Researcher: The target is an allene oxide cyclase barrel-like domain-containing protein from Actinomycetes: MATPIRLVSRRTRSTLPDMPTVGSTYVVLSDLFDDRGDAAGRGFATCSIVDVTAAGPVVAATMVLRLADGEIHYQRVFDRFGAYPRSGTGAILGGTGAYRDVLGEVEATWPDADQVDVVIHQVAGARG

The starting antibody Fv, numbered sequentially along each chain, is: VH: EVQLVESGGGLVQPGGSLRLSCAASGFTLSRYQMHWVRQAPGKGLEWVASIWPTFRVAYYADSVKGRFTISADTSKNTAYLQMNSLRAEDTAVYYCARAAGSFFDSDEREYWGQGTLVTVSS VL: DIQMTQSPSSLSASVGDRVTITCRASQSIEDELAWYQQKPGKAPKLLIYSASNLYSGVPSRFSGSRSGTDFTLTISSLQPEDFATYYCQQLYDAQYTFGQGTKVEIK

Modelled complex:
């Protein structure tokens, strides 16, 4: 595995409506910071409520991490809205610029409601 | 301050009906998952029903399906448990609870009411 | 249906003792398990969620762990306020099944 990329994401805007239904789509915007706490870019998420189960709403989301040297795109399902901390993984769809050959997974950890710790785990040798 | 207050418990004969209320204050009930949990005297906890009020999605324990209905009235910020065809084994303290976690809000705390006693006996 | 087998049904312990309580799920429930404490005449209080996450405000002497379908609640050094009944609950499916409970009593 290559060295992980570590980011901190802080939400700046959400368009989640007050009375959503299955099929509702909304946007979440965020600021990104590196592991030193310096500004690293912007995050853009498109979220869709695709189901509601006994465990709650199920949200499919695509995230775009726009960094200085390119973008990283990943997808995941959110279906654990319990007490913090929360965690989950997403599949990397690809990237642009410095990240054009990125493959692997993203680990996201919410220590609280205001922050997401994002770790991008690259598969070794993905670029060849 | 968040509070949940149950009411509507009492003595009822087998085959009878009773409606429990769970009045919520300090939060918008429709934005959280709500539960009813019961405990027979000297016994353990038994989950009864849950509802996601915004989505109008409800689930029931097998022991109460077809007899009990959970609902919520968002204008009154109140959840309900309609209990029909009551049996002696339904005798319990009934708690309402707001589940930990939140889809809508940053407040993810779990809260329980004080409970209301339902006694089903001849 | 998912069955939660909790053991022991009761135990006696002294202040300062390390106490362990176990739950076994009849099938995989991933990490979807919570632990509760209940004192007589009171509503239950959440201690642990997602098998191992300590709920806000709960003392650090409480911890939870999972090995496959076996889940453990540990109290590292029992305090007088910890004499209570403890329940596990699966949150994996819509039946939200509780274990039978474990009463922890003063020895």

How does it sit?

Modeller: Residues marked VH or VL are the antibody's; the rest are the target's. VH Phe55, VH Phe103 and VH Phe104 cover a hydrophobic patch including Leu16, Pro20, Ile49 and Pro57. VH Trp52 lies along the Ala54 loop, while VL Glu30 and VL Glu32 pair with Arg80. All structures and binding effects here are computed, and none is measured.

Researcher: What happens with VH Arg31→Gly, VH Phe103→Leu, VH Ser106→Ala and VL Tyr49→Asp?

Modeller: Predicted affinity decreases. The salt bridge to Asp18 disappears, VH Leu103 falls short of Ile49 and Val59, and VL Asp49 loses the tyrosine's packing and backbone hydrogen bonds at Ala83 and Tyr84. Any of these could contribute.

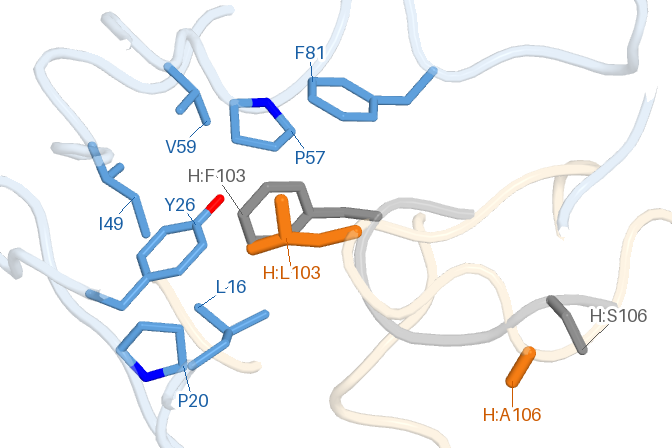
VH Phe103→Leu and VH Ser106→Ala with Leu16, Ile49, Val59 and Phe81; old side chains are gray, new ones orange and target residues blue. In every panel, a dashed line is a polar contact in that particular model; the discussion ignores those that don't recur across predictions.

Researcher: And VH Phe55→Val, VH Glu108→Met, VL Glu30→Gln and VL Tyr49→Val?

Modeller: This variant scores far below the starting design, still our reference. No reliable binding arrangement emerges, so the new contacts are unknown. Removing interface rings and a charge partner for Arg80 together may cost too much.

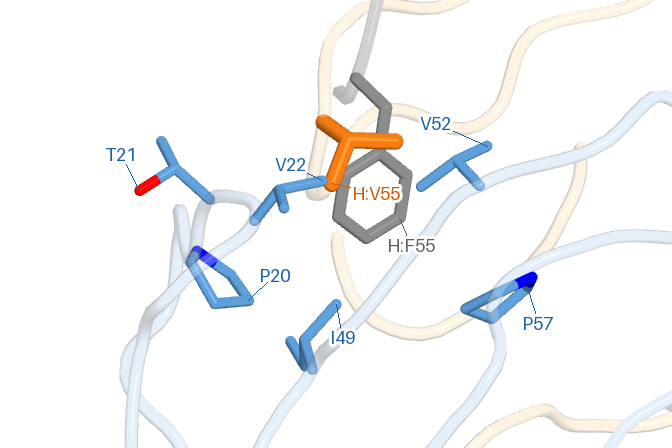
VH Phe55→Val with Pro20, Ile49, Val52 and Pro57.

Researcher: What about VH Glu108→Asp alone?

Modeller: It outperforms the reference in silico and replaces it. The shorter side chain still rests against Ala83 and Tyr84 and adds a hydrogen bond to the Tyr84 backbone. The charge is unchanged, so better placement is the likely benefit.

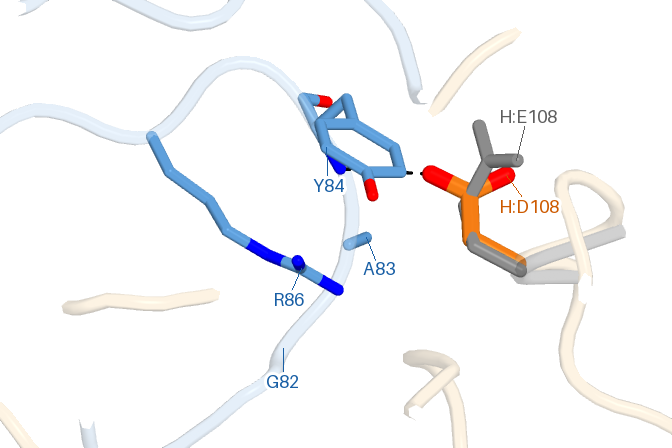
VH Glu108→Asp with Ala83 and Tyr84.

Researcher: Next, VH Arg31→Lys, VH Thr54→Gln, VL Glu32→Leu and VL Leu91→Ala?

Modeller: Predicted affinity falls. Lysine stays positive but fails to hold Asp18, and the VL edits lose a salt bridge and a backbone hydrogen bond to Arg80. VH Gln54 bonds to the Asp18 backbone but leaves Pro20, apparently too little compensation.

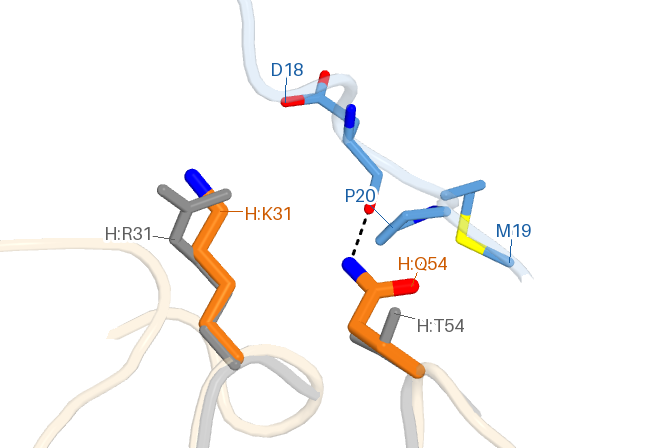
VH Thr54→Gln and VH Arg31→Lys with Asp18, Met19 and Pro20.

Researcher: How do VH Asp105→Val and VL Glu32→Met fare?

Modeller: They underperform badly in silico. Methionine lies against Arg80 but cannot form a salt bridge, and VL Leu91 loses its bond there too. VH Val105 only grazes the target, though it could affect the shape of CDR-H3.

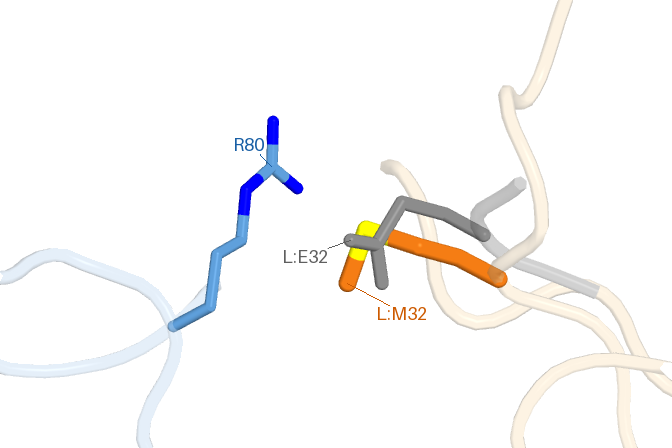
VL Glu32→Met with Arg80.

Researcher: And VH Phe103→Trp with VH Asp105→Gln?

Modeller: Predicted affinity decreases sharply. Tryptophan reaches Pro20 but loses Val59, while VH Phe104 comes off Pro20 and VL Leu91 loses its Arg80 bond. Glutamine makes little contact. The larger ring may displace its neighbours, though this pair cannot establish that.

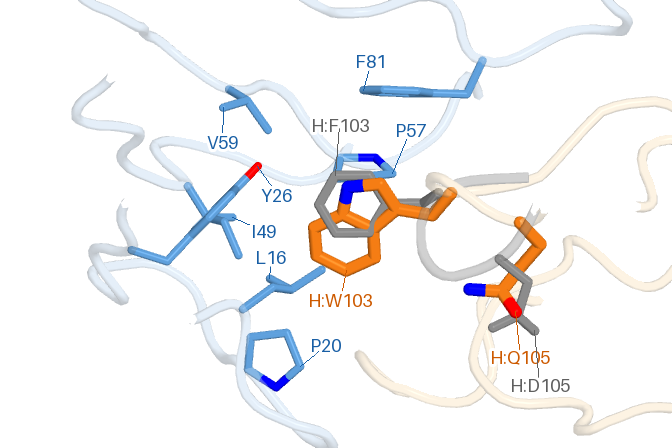
VH Phe103→Trp and VH Asp105→Gln with Leu16, Pro20, Val59 and Phe81.

Researcher: What of VH Phe104→Tyr with VL Leu91→Val?

Modeller: The pair scores below the reference. Tyrosine keeps Leu16 and Pro20 and adds a hydrogen bond to the Asp18 backbone, but VL Val91 loses the backbone bond to Arg80. Either edit could be responsible.

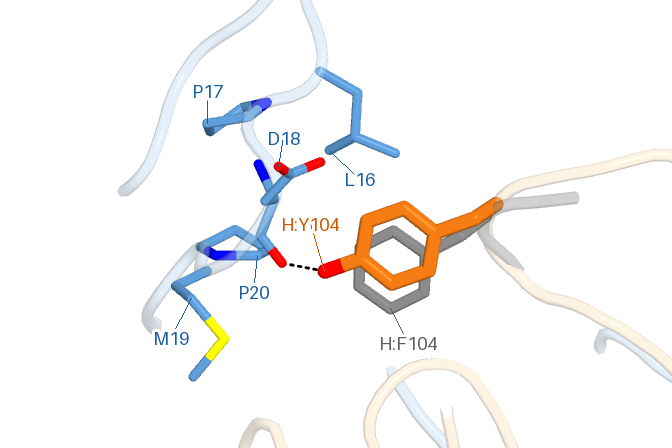
VH Phe104→Tyr with Leu16, Asp18 and Pro20.

Researcher: Suppose VH Thr54→Gln and VL Leu91→Ala come without the other edits?

Modeller: They still underperform in silico. Glutamine keeps Met19 and Pro20 and bonds to the Asp18 backbone, while alanine again loses the Arg80 bond. The leucine side chain may help position its own backbone for that bond.

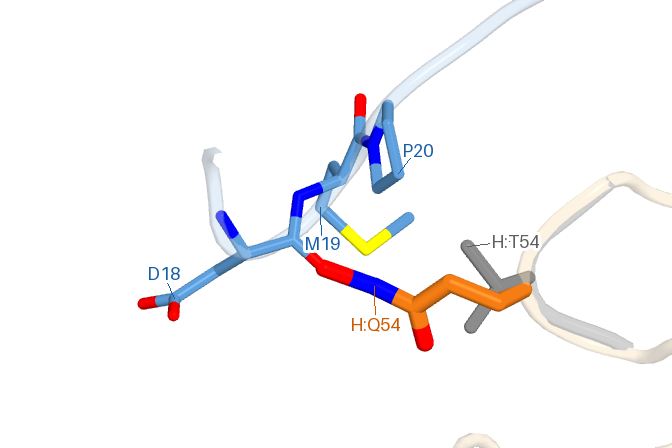
VH Thr54→Gln with Asp18, Met19 and Pro20.

Researcher: What does VH Trp52→Ser do?

Modeller: It brings a large decrease in predicted affinity. Serine replaces neither the hydrogen bond to the Ala54 backbone nor the packing across Ala55, Gly56 and Pro57. Bonds from VH Ser102 and VL Leu91 also vanish, suggesting that the tryptophan steadies the wider interface.

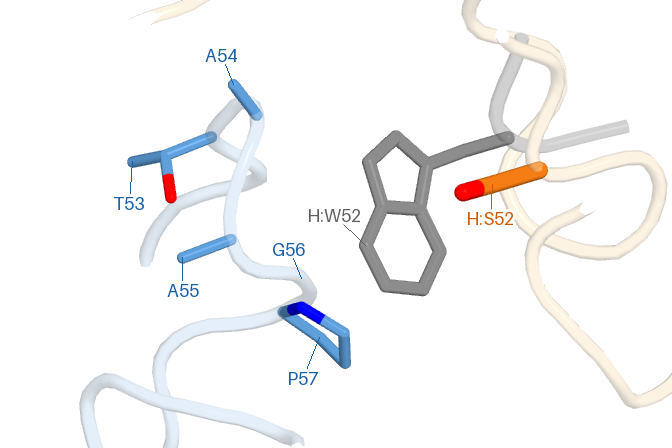
VH Trp52→Ser with Ala54, Ala55, Gly56 and Pro57.

Researcher: And VH Phe104→Tyr by itself?

Modeller: That scores below the reference. Tyrosine bonds to the backbone of Pro17 and Asp18 but gives up Pro20. With or without that packing, tyrosine variants fare worse, perhaps because the new bonds do not repay stripping water from the hydroxyl.

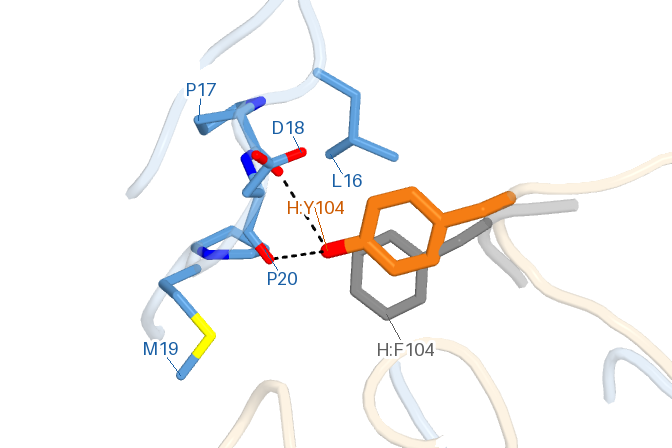
VH Phe104→Tyr with Pro17, Asp18 and Pro20.

Researcher: How about VH Phe103→Met with VH Phe104→His?

Modeller: Predicted affinity goes down. Methionine exchanges Val59 for Tyr26, histidine bonds to the Pro17 backbone, and VH Trp52 loses its hold on Ala54 and Ala55. A flexible chain and a polar ring may suit this greasy patch less well.

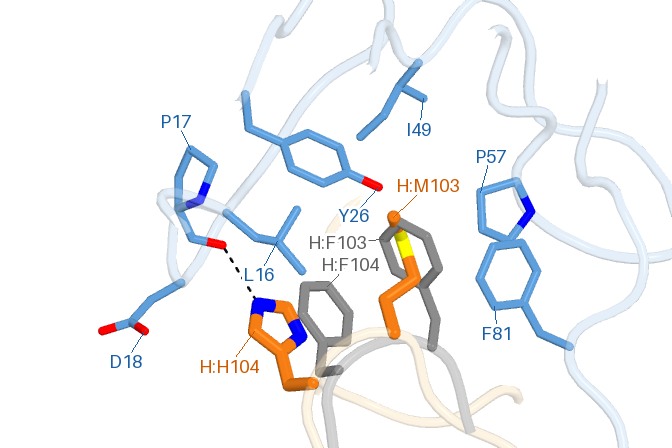
VH Phe103→Met and VH Phe104→His with Leu16, Pro17, Tyr26 and Phe81.

Researcher: Then VH Thr54→Ile with VL Tyr96→Phe?

Modeller: Predicted affinity increases, making this the reference. Isoleucine keeps Met19 and Pro20, phenylalanine stays against Ala54, and VL Tyr92 now meets Arg80. Both edits remove a hydroxyl beside nonpolar side chains, which may outweigh the hydrogen bonds to Ala54 lost at VL position 96 and VH Trp52.

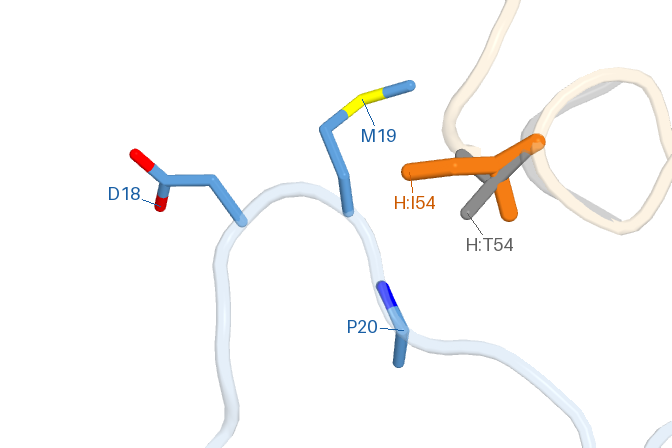
VH Thr54→Ile with Met19 and Pro20.

Researcher: What follows from VH Gln33→Glu, VH Phe55→Trp, VH Ser106→Asp and VL Phe96→Ile?

Modeller: The variant scores far below the reference. VH Glu33 loses the glutamine's backbone bond to Ala54, and VL Ile96 no longer reaches that residue. Tryptophan bonds to the Pro20 backbone but loses Ile49, and aspartate finds no partner. Loosening around Ala54 is one plausible cause.

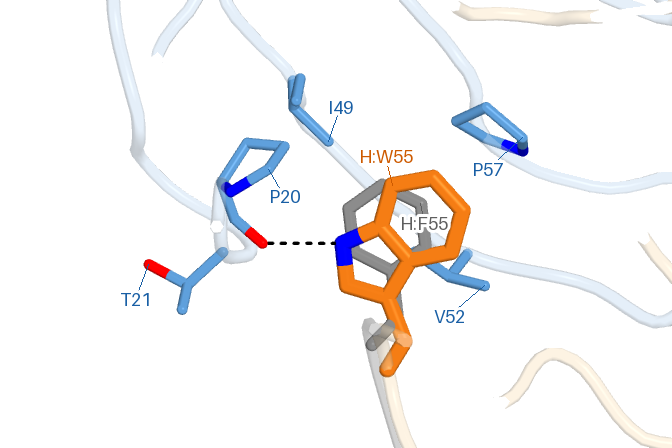
VH Phe55→Trp with Pro20, Ile49, Val52 and Pro57.

Researcher: And VH Ala100→Met, VH Gly101→Arg, VH Phe104→Leu and VL Ser50→Asn?

Modeller: Together they outperform the reference in silico and are carried forward. Positions that had little contact now engage: methionine packs against Ala83, arginine against Ala55, and asparagine bonds to the Ala83 backbone. Leucine moves from Leu16 and Pro20 to Phe81. The broader coverage may offset placing a positive charge near Arg80 and Arg86, but no single edit can be credited.

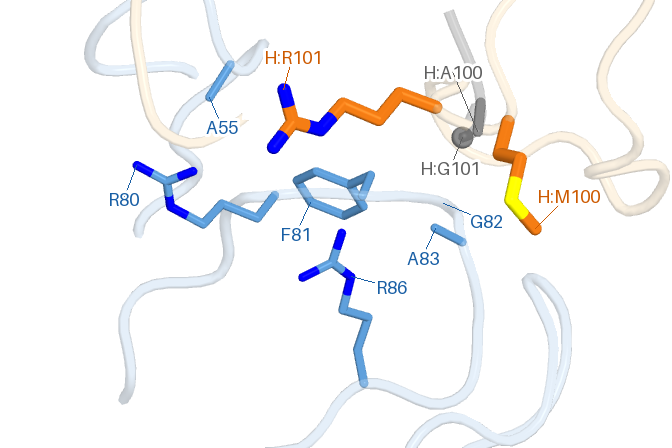
VH Gly101→Arg and VH Ala100→Met with Ala55, Arg80, Ala83 and Arg86.

Researcher: What about VH Asp108→Asn?

Modeller: Predicted affinity is essentially unchanged, so aspartate stays. Asparagine keeps the Tyr84 backbone bond and adds one to Ala83. Short polar reach seems to matter more here than charge.

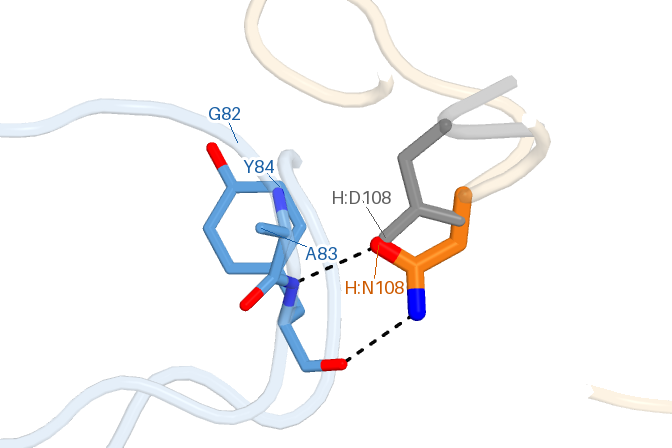
VH Asp108→Asn with Ala83 and Tyr84.

Researcher: And VH Asp105→Gln alone?

Modeller: It scores level with the reference and is not kept. Both residues merely brush Tyr84 and Ala113. That points toward VH Trp103 as the problem in the earlier pair, although the surrounding loop has since changed.

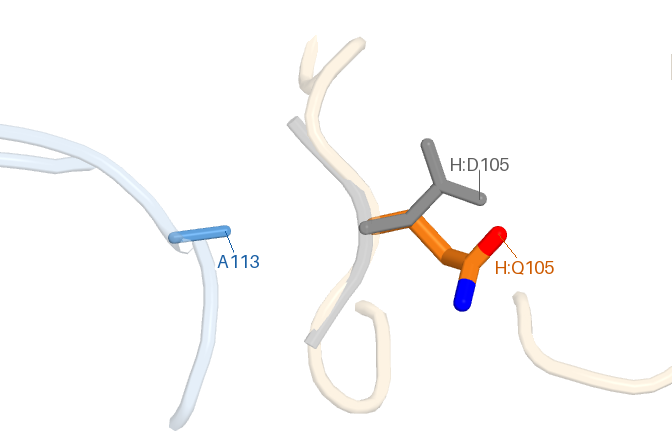
VH Asp105→Gln with Ala113.

Researcher: Which design is best overall?

Modeller: The one combining VH Thr54→Ile, VH Ala100→Met, VH Gly101→Arg, VH Phe104→Leu, VH Glu108→Asp, VL Ser50→Asn and VL Tyr96→Phe. It scores far above the start, with a confidently predicted interface.

Its sequence is: VH: EVQLVESGGGLVQPGGSLRLSCAASGFTLSRYQMHWVRQAPGKGLEWVASIWPIFRVAYYADSVKGRFTISADTSKNTAYLQMNSLRAEDTAVYYCARAMRSFLDSDDREYWGQGTLVTVSS VL: DIQMTQSPSSLSASVGDRVTITCRASQSIEDELAWYQQKPGKAPKLLIYNASNLYSGVPSRFSGSRSGTDFTLTISSLQPEDFATYYCQQLYDAQFTFGQGTKVEIK

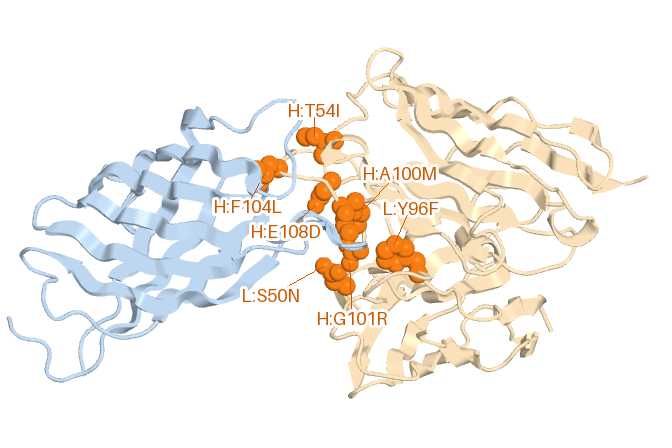
The whole final complex, with the target pale blue, the binder pale orange and side chains that differ from the start as orange spheres.

Researcher: So what does this target want?

Modeller: The predictions favor VH Trp52 across the Ala54 loop and phenylalanines at VH 55 and 103 on the patch around Pro57, with nonpolar residues at VH 54, VH 104 and VL 96. Exposed backbone at Ala54, Ala83 and Tyr84 suits hydrogen-bonding partners: VH Gln33, VL Tyr49, VL Asn50 and a short polar residue at VH 108. Arg80 and Arg86 suit an acid at VL 32.

They disfavor shrinking VH Trp52 or adding a hydroxyl to a ring at VH 104. Less certainly, since those edits come in groups, they disfavor replacing the phenylalanines at VH 55 and 103, removing the charge at VL 32 or trimming VL Leu91. An extra hydrogen bond alone is no guarantee of better predicted binding.